# Reading a Binder Interface One Mutation at a Time

The target is a helix-turn-helix transcriptional regulator from Paracoccaceae; the sequence shown may be one domain of it.

Target: MSQKTSELFASMGARLAITRNEIGLSQAGMAEALGVSHRAYHSYEKGQRGLPVETLVALHDRFQVDLMWILLGNRSARVEHDLKALEEFEVALDTYLAKQGIKLKTEKRGAIAARWYRSFLQGKPIEMDDVHTWIELLTE

Starting binder, a 71-residue minibinder: SKKMSLEEAFNVLIAEALGIAMKAAAGDDKEEYKKELKKAAKILKNLFERSEDKEKLVKVFKELVEEAKKQ

Predicted complex (target, then binder):
């Protein structure tokens, strides 16, 4: 492994460790959550090996980790990712409300968006059927 | 002469990385694993689209793929 590659993997490993501590997991806990051995996970944090692509994707999928942070050290890209996801949600919500002829008060619409975002941060997929249920609860 | 765009280069790297993951897969349900890999490809393509420094992303991702080839 070249010196440049070793330095890259060490930087990624350090950011991985920071991320794990922010989530509040041990190395063994994160390894289990990612479906890798504890020894393999330890080597990723130490920069002895690069993260497998499937492990990077699992990190994103399960913990909503910004891969731009892990790969490049860039945290500002997380905001743009979240804003794009919110925009897509708002379009879907508008489409549903228009199709059903439902008029929501502004504050109720804001409550739906906030609830959606909290679930998004927890890594729980949101389906429109779930949103329909929330609308019923908020309009009662 | 053909010059590969950064997007084309990144897509080639995605395919190589997921090909390595597919070859390493042992199990009875490779079709379900293919679905997970297609989802992974979409996540990685989105990452490229929103990257402010696409050249750096391609370089970093290339290092990951090259190391994965060594097993």
């Amino acid at each position: 492994m070249s010196q440049k590659t070793s330095e890259l993997f060490a930087s990624m490993g350090a950011r991985l460790a920071i991320t794990r501590n922010e989530i509040g997991l041990s190395q063994a806990g994160m390894a289990e959550a990612l479906g890798v051995s504890h020894r393999a996970y330890h080597s990723y944090e130490k920069g002895q090996r690069g993260l497998p692509v499937e492990t990077l994707v699992a990190l994103h999928d399960r913990f909503q980790v910004d891969l731009m942070w892990i790969l490049l050290g860039n945290r500002s890209a997380r905001v743009e990712h979240d804003l794009k996801a919110l925009e897509e949600f708002e379009v879907a919500l508008d489409t549903y409300l228009a199709k059903q002829g439902i008029k929501l008060k502004t504050e109720k619409r804001g409550a739906i968006a906030a609830r959606w975002y909290r679930s998004f941060l927890q890594g729980k997929p949101i389906e429109m059927d779930d949103v329909h249920t929330w609308i019923e609860l908020l309009t009662e | 002469s053909k010059k590969m765009s950064l997007e084309e280069a990144f897509n080639v790297l995605i395919a190589e990385a997921l090909g390595i993951a597919m070859k390493a897969a042992a199990g009875d349900d490779k079709e379900e694993y293919k679905k997970e890999l297609k989802k992974a490809a979409k996540i990685l393509k989105n990452l490229f689209e929103r990257s402010e420094d696409k050249e750096k992303l391609v370089k970093v991702f290339k290092e990951l793929v090259e190391e994965a080839k060594k097993q």

Every structure and every binding effect described here comes from computation; none has been measured.

## 1. Leu57→Phe

Leu57 sits on the binder's helix 3, where it makes only slight contact with the target's Leu71 and Leu72. This variant replaces it with phenylalanine, which is larger and aromatic. What happens to predicted affinity when Leu57→Phe is made in the starting design, our first baseline?

Predicted affinity falls, by a plain margin, and the starting design remains the baseline. Phe57 does find more to touch, resting against the target's Met68 and Leu71. In the same model, however, the binder's Arg50 loses its contact with Met68. The larger ring may be disturbing its surroundings, so that a gain in one place is paid for in another.

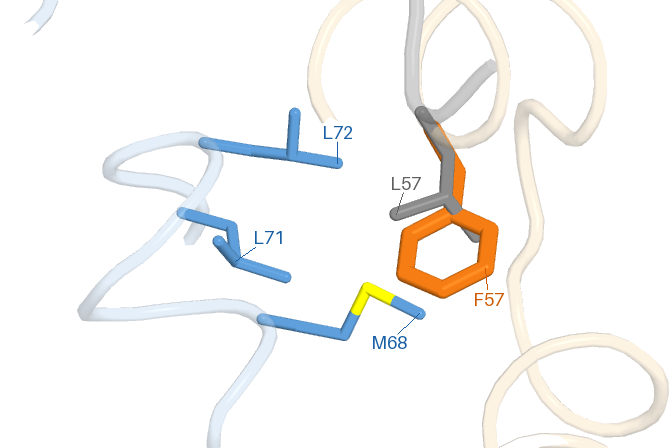
Close-up of Leu57→Phe, with the old side chain in gray, the new one in orange and the target's Met68, Leu71 and Leu72 in blue. Each close-up shows one of several predicted models, with close polar atoms joined by dashes; the text counts only contacts that most of the models share.

## 2. Ala21→Leu

Ala21 is on helix 1 of the binder, just grazing the target's Glu54. The mutation swaps this small side chain for a much larger hydrophobic one. Is the Ala21→Leu variant predicted to bind the target more strongly?

No, it appears comparable, and the baseline stays as it was. Leu21 makes fuller contact with Glu54, but the binder's Leu44 no longer reaches the target's Val57. The two changes may roughly cancel. A greasy side chain also has little to offer a charged glutamate beyond surface contact.

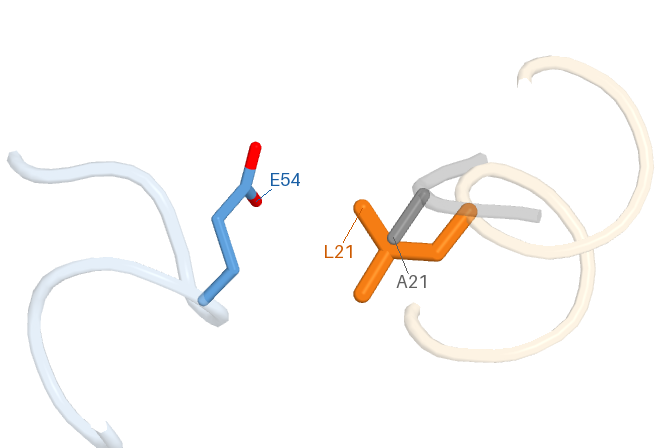
Close-up of Ala21→Leu beside the target's Glu54.

## 3. Glu67→Leu

Glu67 lies near the end of helix 3, against the target's Met1 and Phe9. Both neighbors are hydrophobic, so a leucine might look at home here. Does Glu67→Leu strengthen how the binder holds onto the target?

No, binding gets much weaker in the prediction, and the mutation is dropped. Leu67 still touches Phe9 but loses Met1. One lost contact seems a thin explanation for so large a drop. Leucine also gives up the negative charge and the ability to hydrogen-bond, and that polar character may matter at this position.

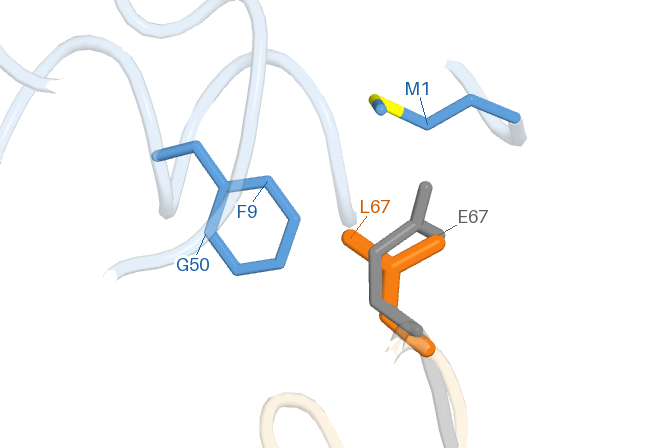
Close-up of Glu67→Leu with the target's Met1, Phe9 and Gly50.

## 4. Val60→Asp with Phe61→Met

This variant carries two neighboring mutations on helix 3. Val60 nestles among the target's Leu8, Leu71 and Leu72, while Phe61 rests on the target's Val53. Valine becomes a charged aspartate, and phenylalanine becomes the flexible, non-aromatic methionine. What does the pair do to predicted affinity?

Predicted affinity falls sharply, and the baseline is unchanged. The model gives no dependable placement for either new side chain, so there are no new contacts to interpret. A negative charge set among three leucines is a likely source of trouble, but the mutations arrive together and the drop can't be divided between them.

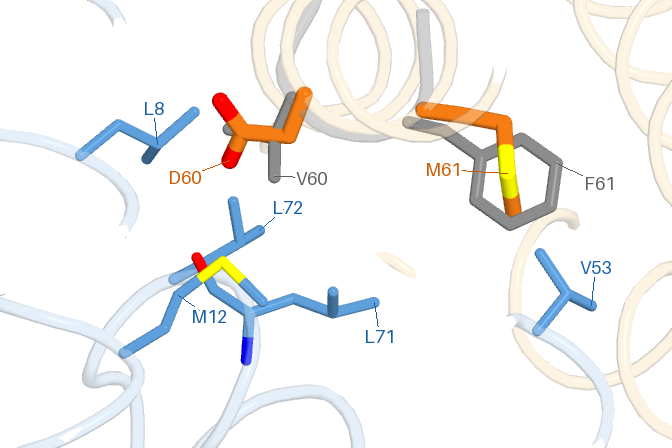
Close-up of Val60→Asp and Phe61→Met, laid onto the earlier design's pose, with the target's Leu8, Met12, Val53, Leu71 and Leu72.

## 5. Leu44→Pro

Leu44 is in the middle of helix 2 and touches the target's Val57. Proline is also nonpolar, but its ring ties back into the backbone. Is the Leu44→Pro variant predicted to bind more strongly?

No, it appears to bind far more weakly, and the baseline stands. The variant's pose is too uncertain to read contacts from. Proline is well known for disrupting helices when placed inside them, so the damage probably reaches beyond this one side chain to the helix that carries it.

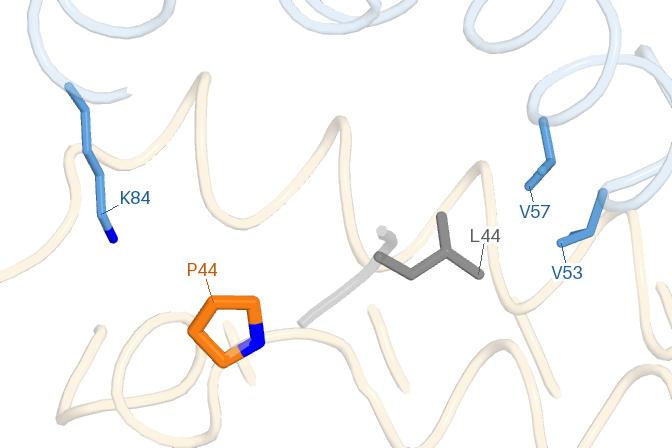
Close-up of Leu44→Pro, laid onto the earlier design's pose, with the target's Val53, Val57 and Lys84.

## 6. Arg50→Glu

Arg50, at the end of helix 2, forms a salt bridge with the target's Asp66 and also lies against Met68. The mutation reverses its charge from positive to negative. Does Arg50→Glu strengthen the binder's hold on the target?

No, predicted binding stays roughly where it was, and the baseline is kept. Glu50 makes no lasting contact with the target, as might be expected when one negative charge faces another. The contacts alone would suggest a loss, and they don't explain why none appears. One cautious reading is that this salt bridge contributes little to the predicted binding.

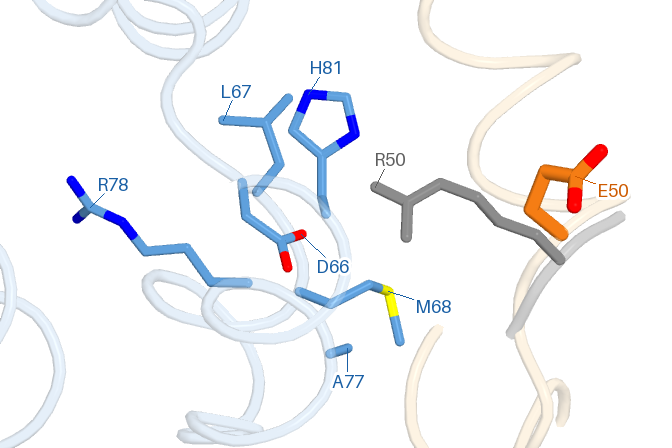
Close-up of Arg50→Glu with the target's Asp66, Leu67, Met68, Ala77, Arg78 and His81.

## 7. Ile43→Leu

Ile43 sits on helix 2 and touches the target's His60. Leucine has the same number of atoms and is just as greasy, but it branches at a different point. What does Ile43→Leu do to predicted affinity?

Predicted affinity rises, by a plain margin, and this variant becomes the new baseline. Leu43 keeps His60 and adds the target's Val57, while the binder's Leu44 gives up its own contact with Val57. The likely reason is shape: leucine seems to suit this hydrophobic spot better than isoleucine does.

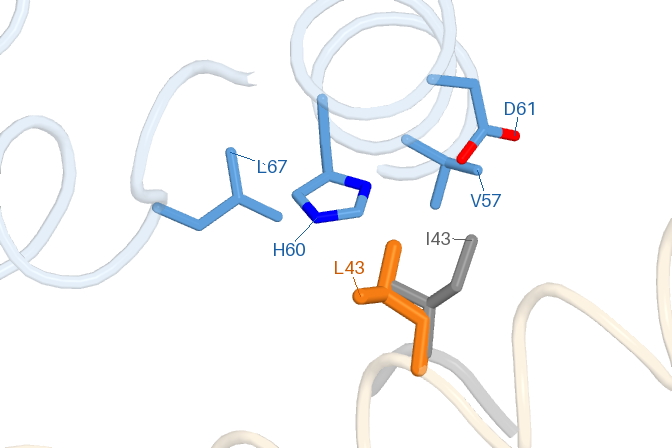
Close-up of Ile43→Leu with the target's Val57, His60, Asp61 and Leu67.

## 8. Glu36→Val

With Leu43 now in the baseline, attention moves to Glu36, earlier on helix 2. It has no lasting contact with the target. The mutation removes its charge and leaves a smaller hydrophobic side chain. Is the Glu36→Val variant predicted to bind more strongly?

No, it appears comparable, and the mutation is not carried forward. Val36 makes no steady contact either. Elsewhere, the binder's Glu67 picks up a contact with the target's Thr5, with no visible benefit. A position that doesn't meet the target has little direct influence on binding, which fits the flat result.

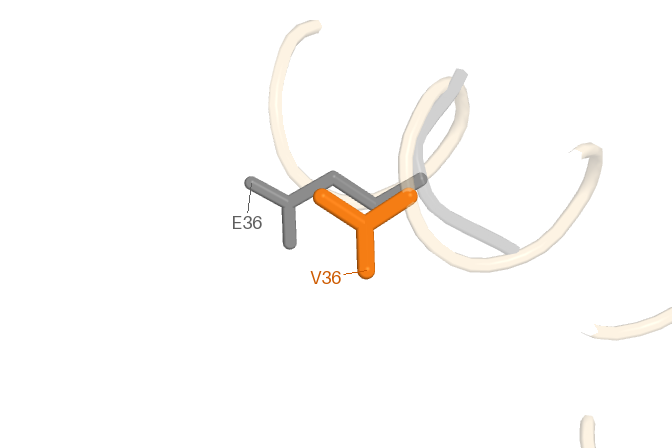
Close-up of Glu36→Val, where no target residue is close enough to be drawn.

## 9. Leu43→Lys with Leu64→Val

Two mutations are combined here. Leu43, on helix 2, touches the target's Val57 and His60; it becomes a long, positively charged lysine. Leu64, on helix 3, is in contact with the target's Phe9, Met12 and Gly50; it becomes the shorter valine. Does the pair strengthen binding?

No, binding is predicted to get much weaker, and the baseline keeps both leucines. Neither new side chain is placed with any confidence, so the contacts offer no account. Lysine's charge is a poor match for Val57, and valine has less surface to offer Phe9 and Met12. Either could contribute, and this variant can't say which matters more.

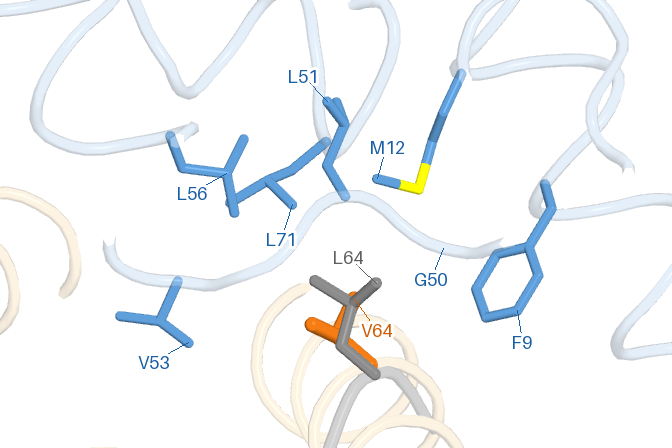
Close-up of Leu64→Val with the target's Phe9, Met12, Gly50, Leu51, Val53, Leu56 and Leu71.

## 10. Ser51→Ala with Glu67→Asp

Ser51, in the loop after helix 2, touches the target's Met68. Glu67, on helix 3, touches Phe9 in the current baseline. Serine loses its hydroxyl to become alanine, and glutamate is shortened to aspartate with its negative charge intact. What do the two mutations do to predicted affinity?

Predicted affinity rises, again by a plain margin, and both mutations enter the baseline. Ala51 still rests on Met68. Asp67 stays on Phe9, and its side chain gains a hydrogen bond to the backbone of the target's Gly50. That new bond is an attractive explanation, but the mutations are never tried separately, so the credit remains shared.

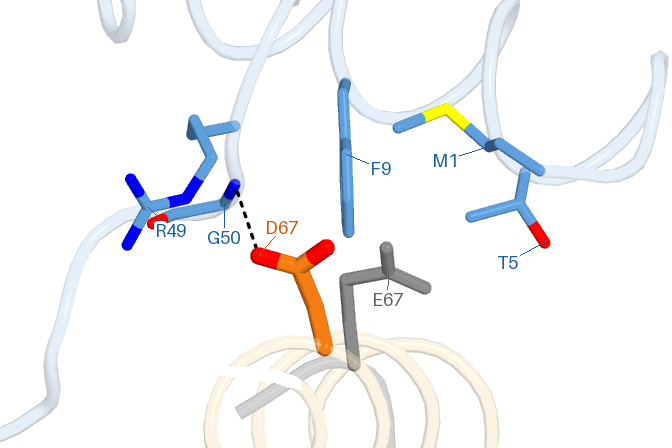
Close-up of Glu67→Asp with the target's Met1, Thr5, Phe9, Arg49 and Gly50.

## 11. Leu57→Val with Asp67→Val

Both mutations are on helix 3. Leu57 now has a firm contact with the target's Leu72, and Asp67 has its contact with Phe9 and its hydrogen bond to Gly50. Each becomes valine. Is this variant predicted to bind more strongly?

No, it appears to bind far more weakly, and the baseline holds. The new side chains have no reliable positions in the model. Valine's side chain can't form the hydrogen bond that aspartate makes, and it is shorter than leucine at position 57. Both losses are plausible causes, but they can't be separated here.

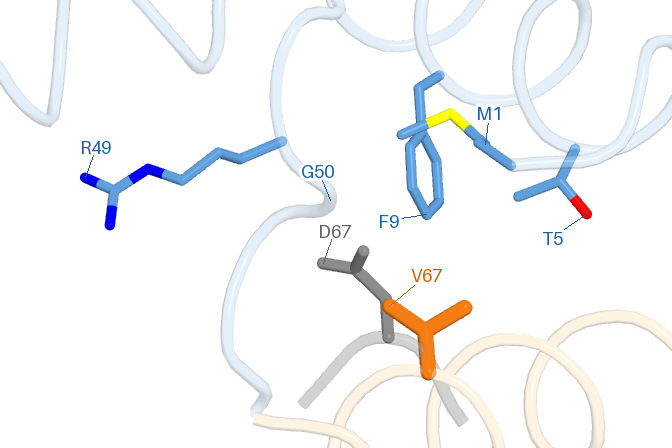
Close-up of Asp67→Val with the target's Met1, Thr5, Phe9, Arg49 and Gly50.

## 12. Ala40→Leu

Ala40, on helix 2, rests on the target's Val57. Leucine would offer the same greasy character with much more bulk. Does Ala40→Leu strengthen how the binder holds onto the target?

No, binding gets weaker in the prediction, by a plain margin, and alanine stays in the baseline. Leu40 reaches both Val53 and Val57, yet the binder's Ala21 loses its contact with the target's Glu54. The extra bulk may be forcing a small adjustment between the partners, which would make the added contact a poor bargain.

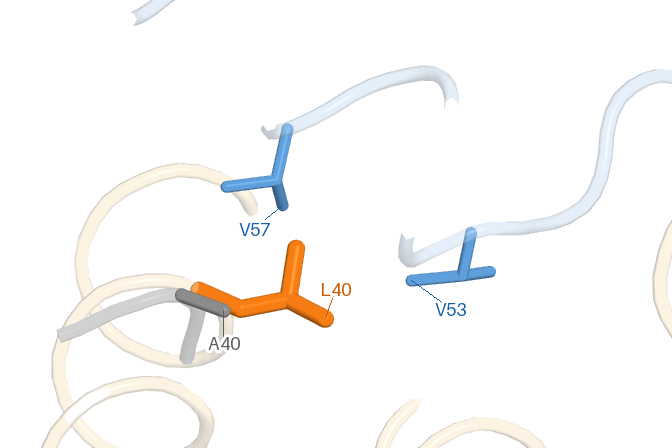
Close-up of Ala40→Leu with the target's Val53 and Val57.

## 13. Leu64→Phe

Leu64 returns, this time alone. From helix 3 it touches the target's Phe9, Met12 and Gly50, and the mutation gives it a larger, aromatic side chain. What does Leu64→Phe do to predicted affinity?

Predicted affinity falls, plainly, and the baseline keeps Leu64. Phe64 holds on to Phe9 and Met12 and adds Leu51, Leu56 and Leu71, but it gives up Gly50. Ala21 again loses Glu54. More hydrophobic contact does not bring a better prediction here, perhaps because the ring is too large for the space available.

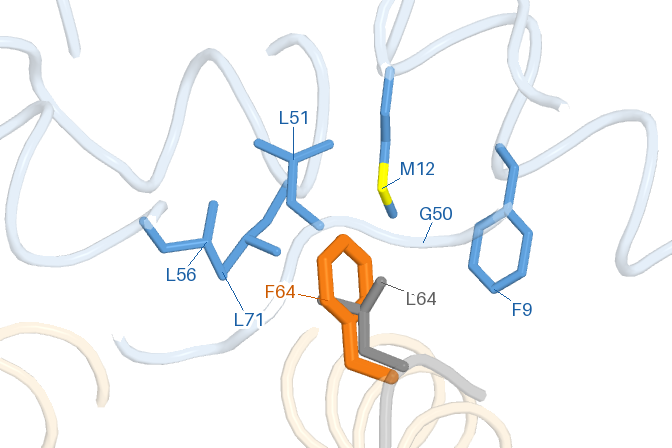
Close-up of Leu64→Phe with the target's Phe9, Met12, Gly50, Leu51, Leu56 and Leu71.

## 14. Leu47→Ile

Leu47, on helix 2, lies against the target's Leu67 and Met68. Isoleucine matches it in size and greasiness and differs in branching. Is the Leu47→Ile variant predicted to bind more strongly?

No, it appears comparable, and the baseline is left alone. Ile47 touches the same two residues. Around it, the binder's Leu43 gains Leu67 while Val60 loses Leu72. With size and polarity preserved, a flat result is reasonable: this spot seems less particular about side-chain shape than position 43.

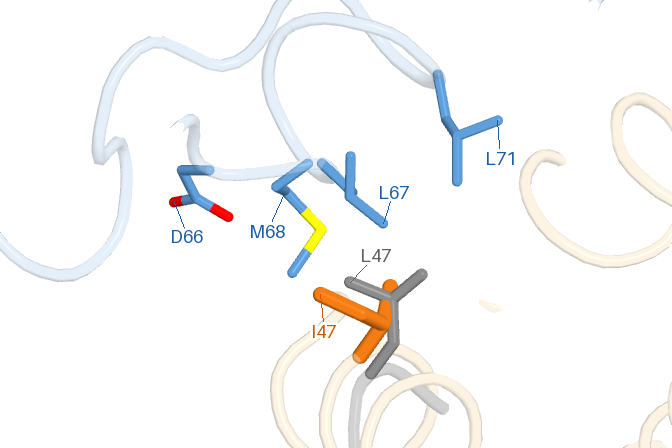
Close-up of Leu47→Ile with the target's Asp66, Leu67, Met68 and Leu71.

## 15. Leu43→Ser with Gln71→Asp

Leu43 touches Val57 and His60 from helix 2. Gln71, the binder's last residue, lies against the target's Arg49 and hydrogen-bonds to it. The first becomes a small, polar serine, and the second a negatively charged aspartate. Does this pair strengthen binding?

No, predicted binding gets much weaker, and neither mutation is kept. Ser43 loses both of its predecessor's partners and only brushes Asp61. Asp71 barely meets Arg49, despite the opposite charges. Leu44 regains Val57, which evidently doesn't compensate. Losing leucine's greasy surface probably hurts, though the share owed to position 71 is unknown.

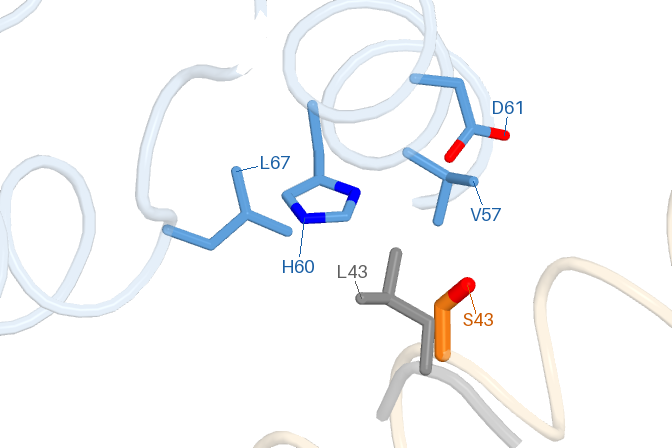
Close-up of Leu43→Ser with the target's Val57, His60, Asp61 and Leu67.

## 16. Leu57→Lys

Leu57, on helix 3, is in contact with the target's Leu72. The mutation puts a long, positively charged side chain in its place, with nothing else altered. What does Leu57→Lys do to predicted affinity?

Predicted affinity falls sharply, and the baseline stays put. The model offers no trustworthy position for Lys57. A charge facing a leucine-rich surface is a likely reason, and since this mutation stands alone, the loss belongs to position 57.

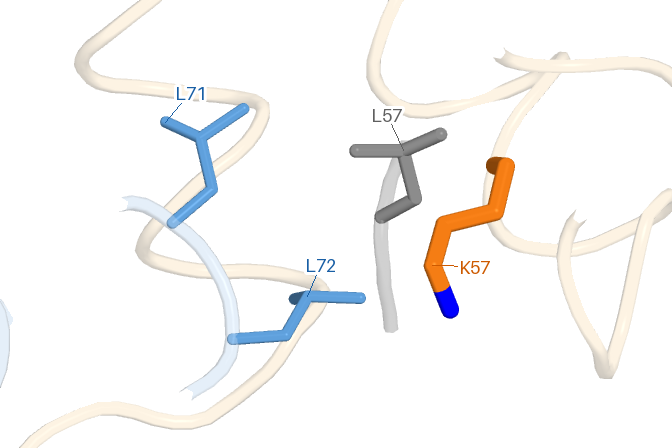
Close-up of Leu57→Lys, laid onto the earlier design's pose, with the target's Leu71 and Leu72.

## The design that comes out on top

The overall best is the baseline set by the Ser51→Ala and Glu67→Asp variant, which also carries Ile43→Leu. It is predicted to bind far more strongly than the starting design.

Final binder: SKKMSLEEAFNVLIAEALGIAMKAAAGDDKEEYKKELKKAAKLLKNLFERAEDKEKLVKVFKELVEDAKKQ

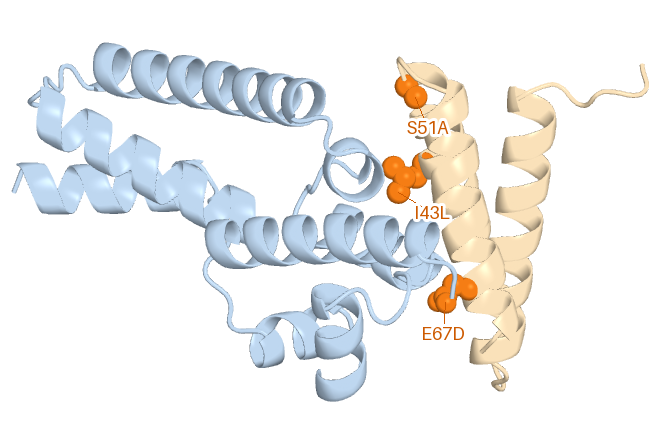
The whole final complex, with the target in pale blue, the binder in pale orange and the side chains that differ from the start shown as orange spheres.

## What this target wants from a binder

The target offers a largely hydrophobic surface, and the predictions favor meeting it with well-fitted greasy side chains from helices 2 and 3. On helix 2, position 43 favors leucine over isoleucine; lysine and serine there both appear in much weaker variants, though each has a companion mutation. Position 47 accepts leucine or isoleucine against Leu67 and Met68. Position 40 favors small alanine over leucine. Proline at position 44 is best avoided.

On helix 3, position 57 favors leucine: phenylalanine does worse and lysine far worse, while valine is tested only in company. Position 64 favors leucine over phenylalanine, with valine's effect again unseparated. Val60 and Phe61 look worth keeping as a pair, since their joint replacement is costly. Position 67 favors an acid, with leucine far worse. Aspartate there can hydrogen-bond to Gly50, but its advantage over glutamate is tied to the change at position 51.

Some positions are forgiving. Changes at 21, 36 and 50 leave the prediction about level, even when a salt bridge to Asp66 is lost. Glu63, which hydrogen-bonds to Thr5, is never varied, so its importance remains open. The broader lesson is that fit counts for more than contact: bulkier side chains at 40, 57 and 64 all touch more of the target, and all are predicted to bind it less well.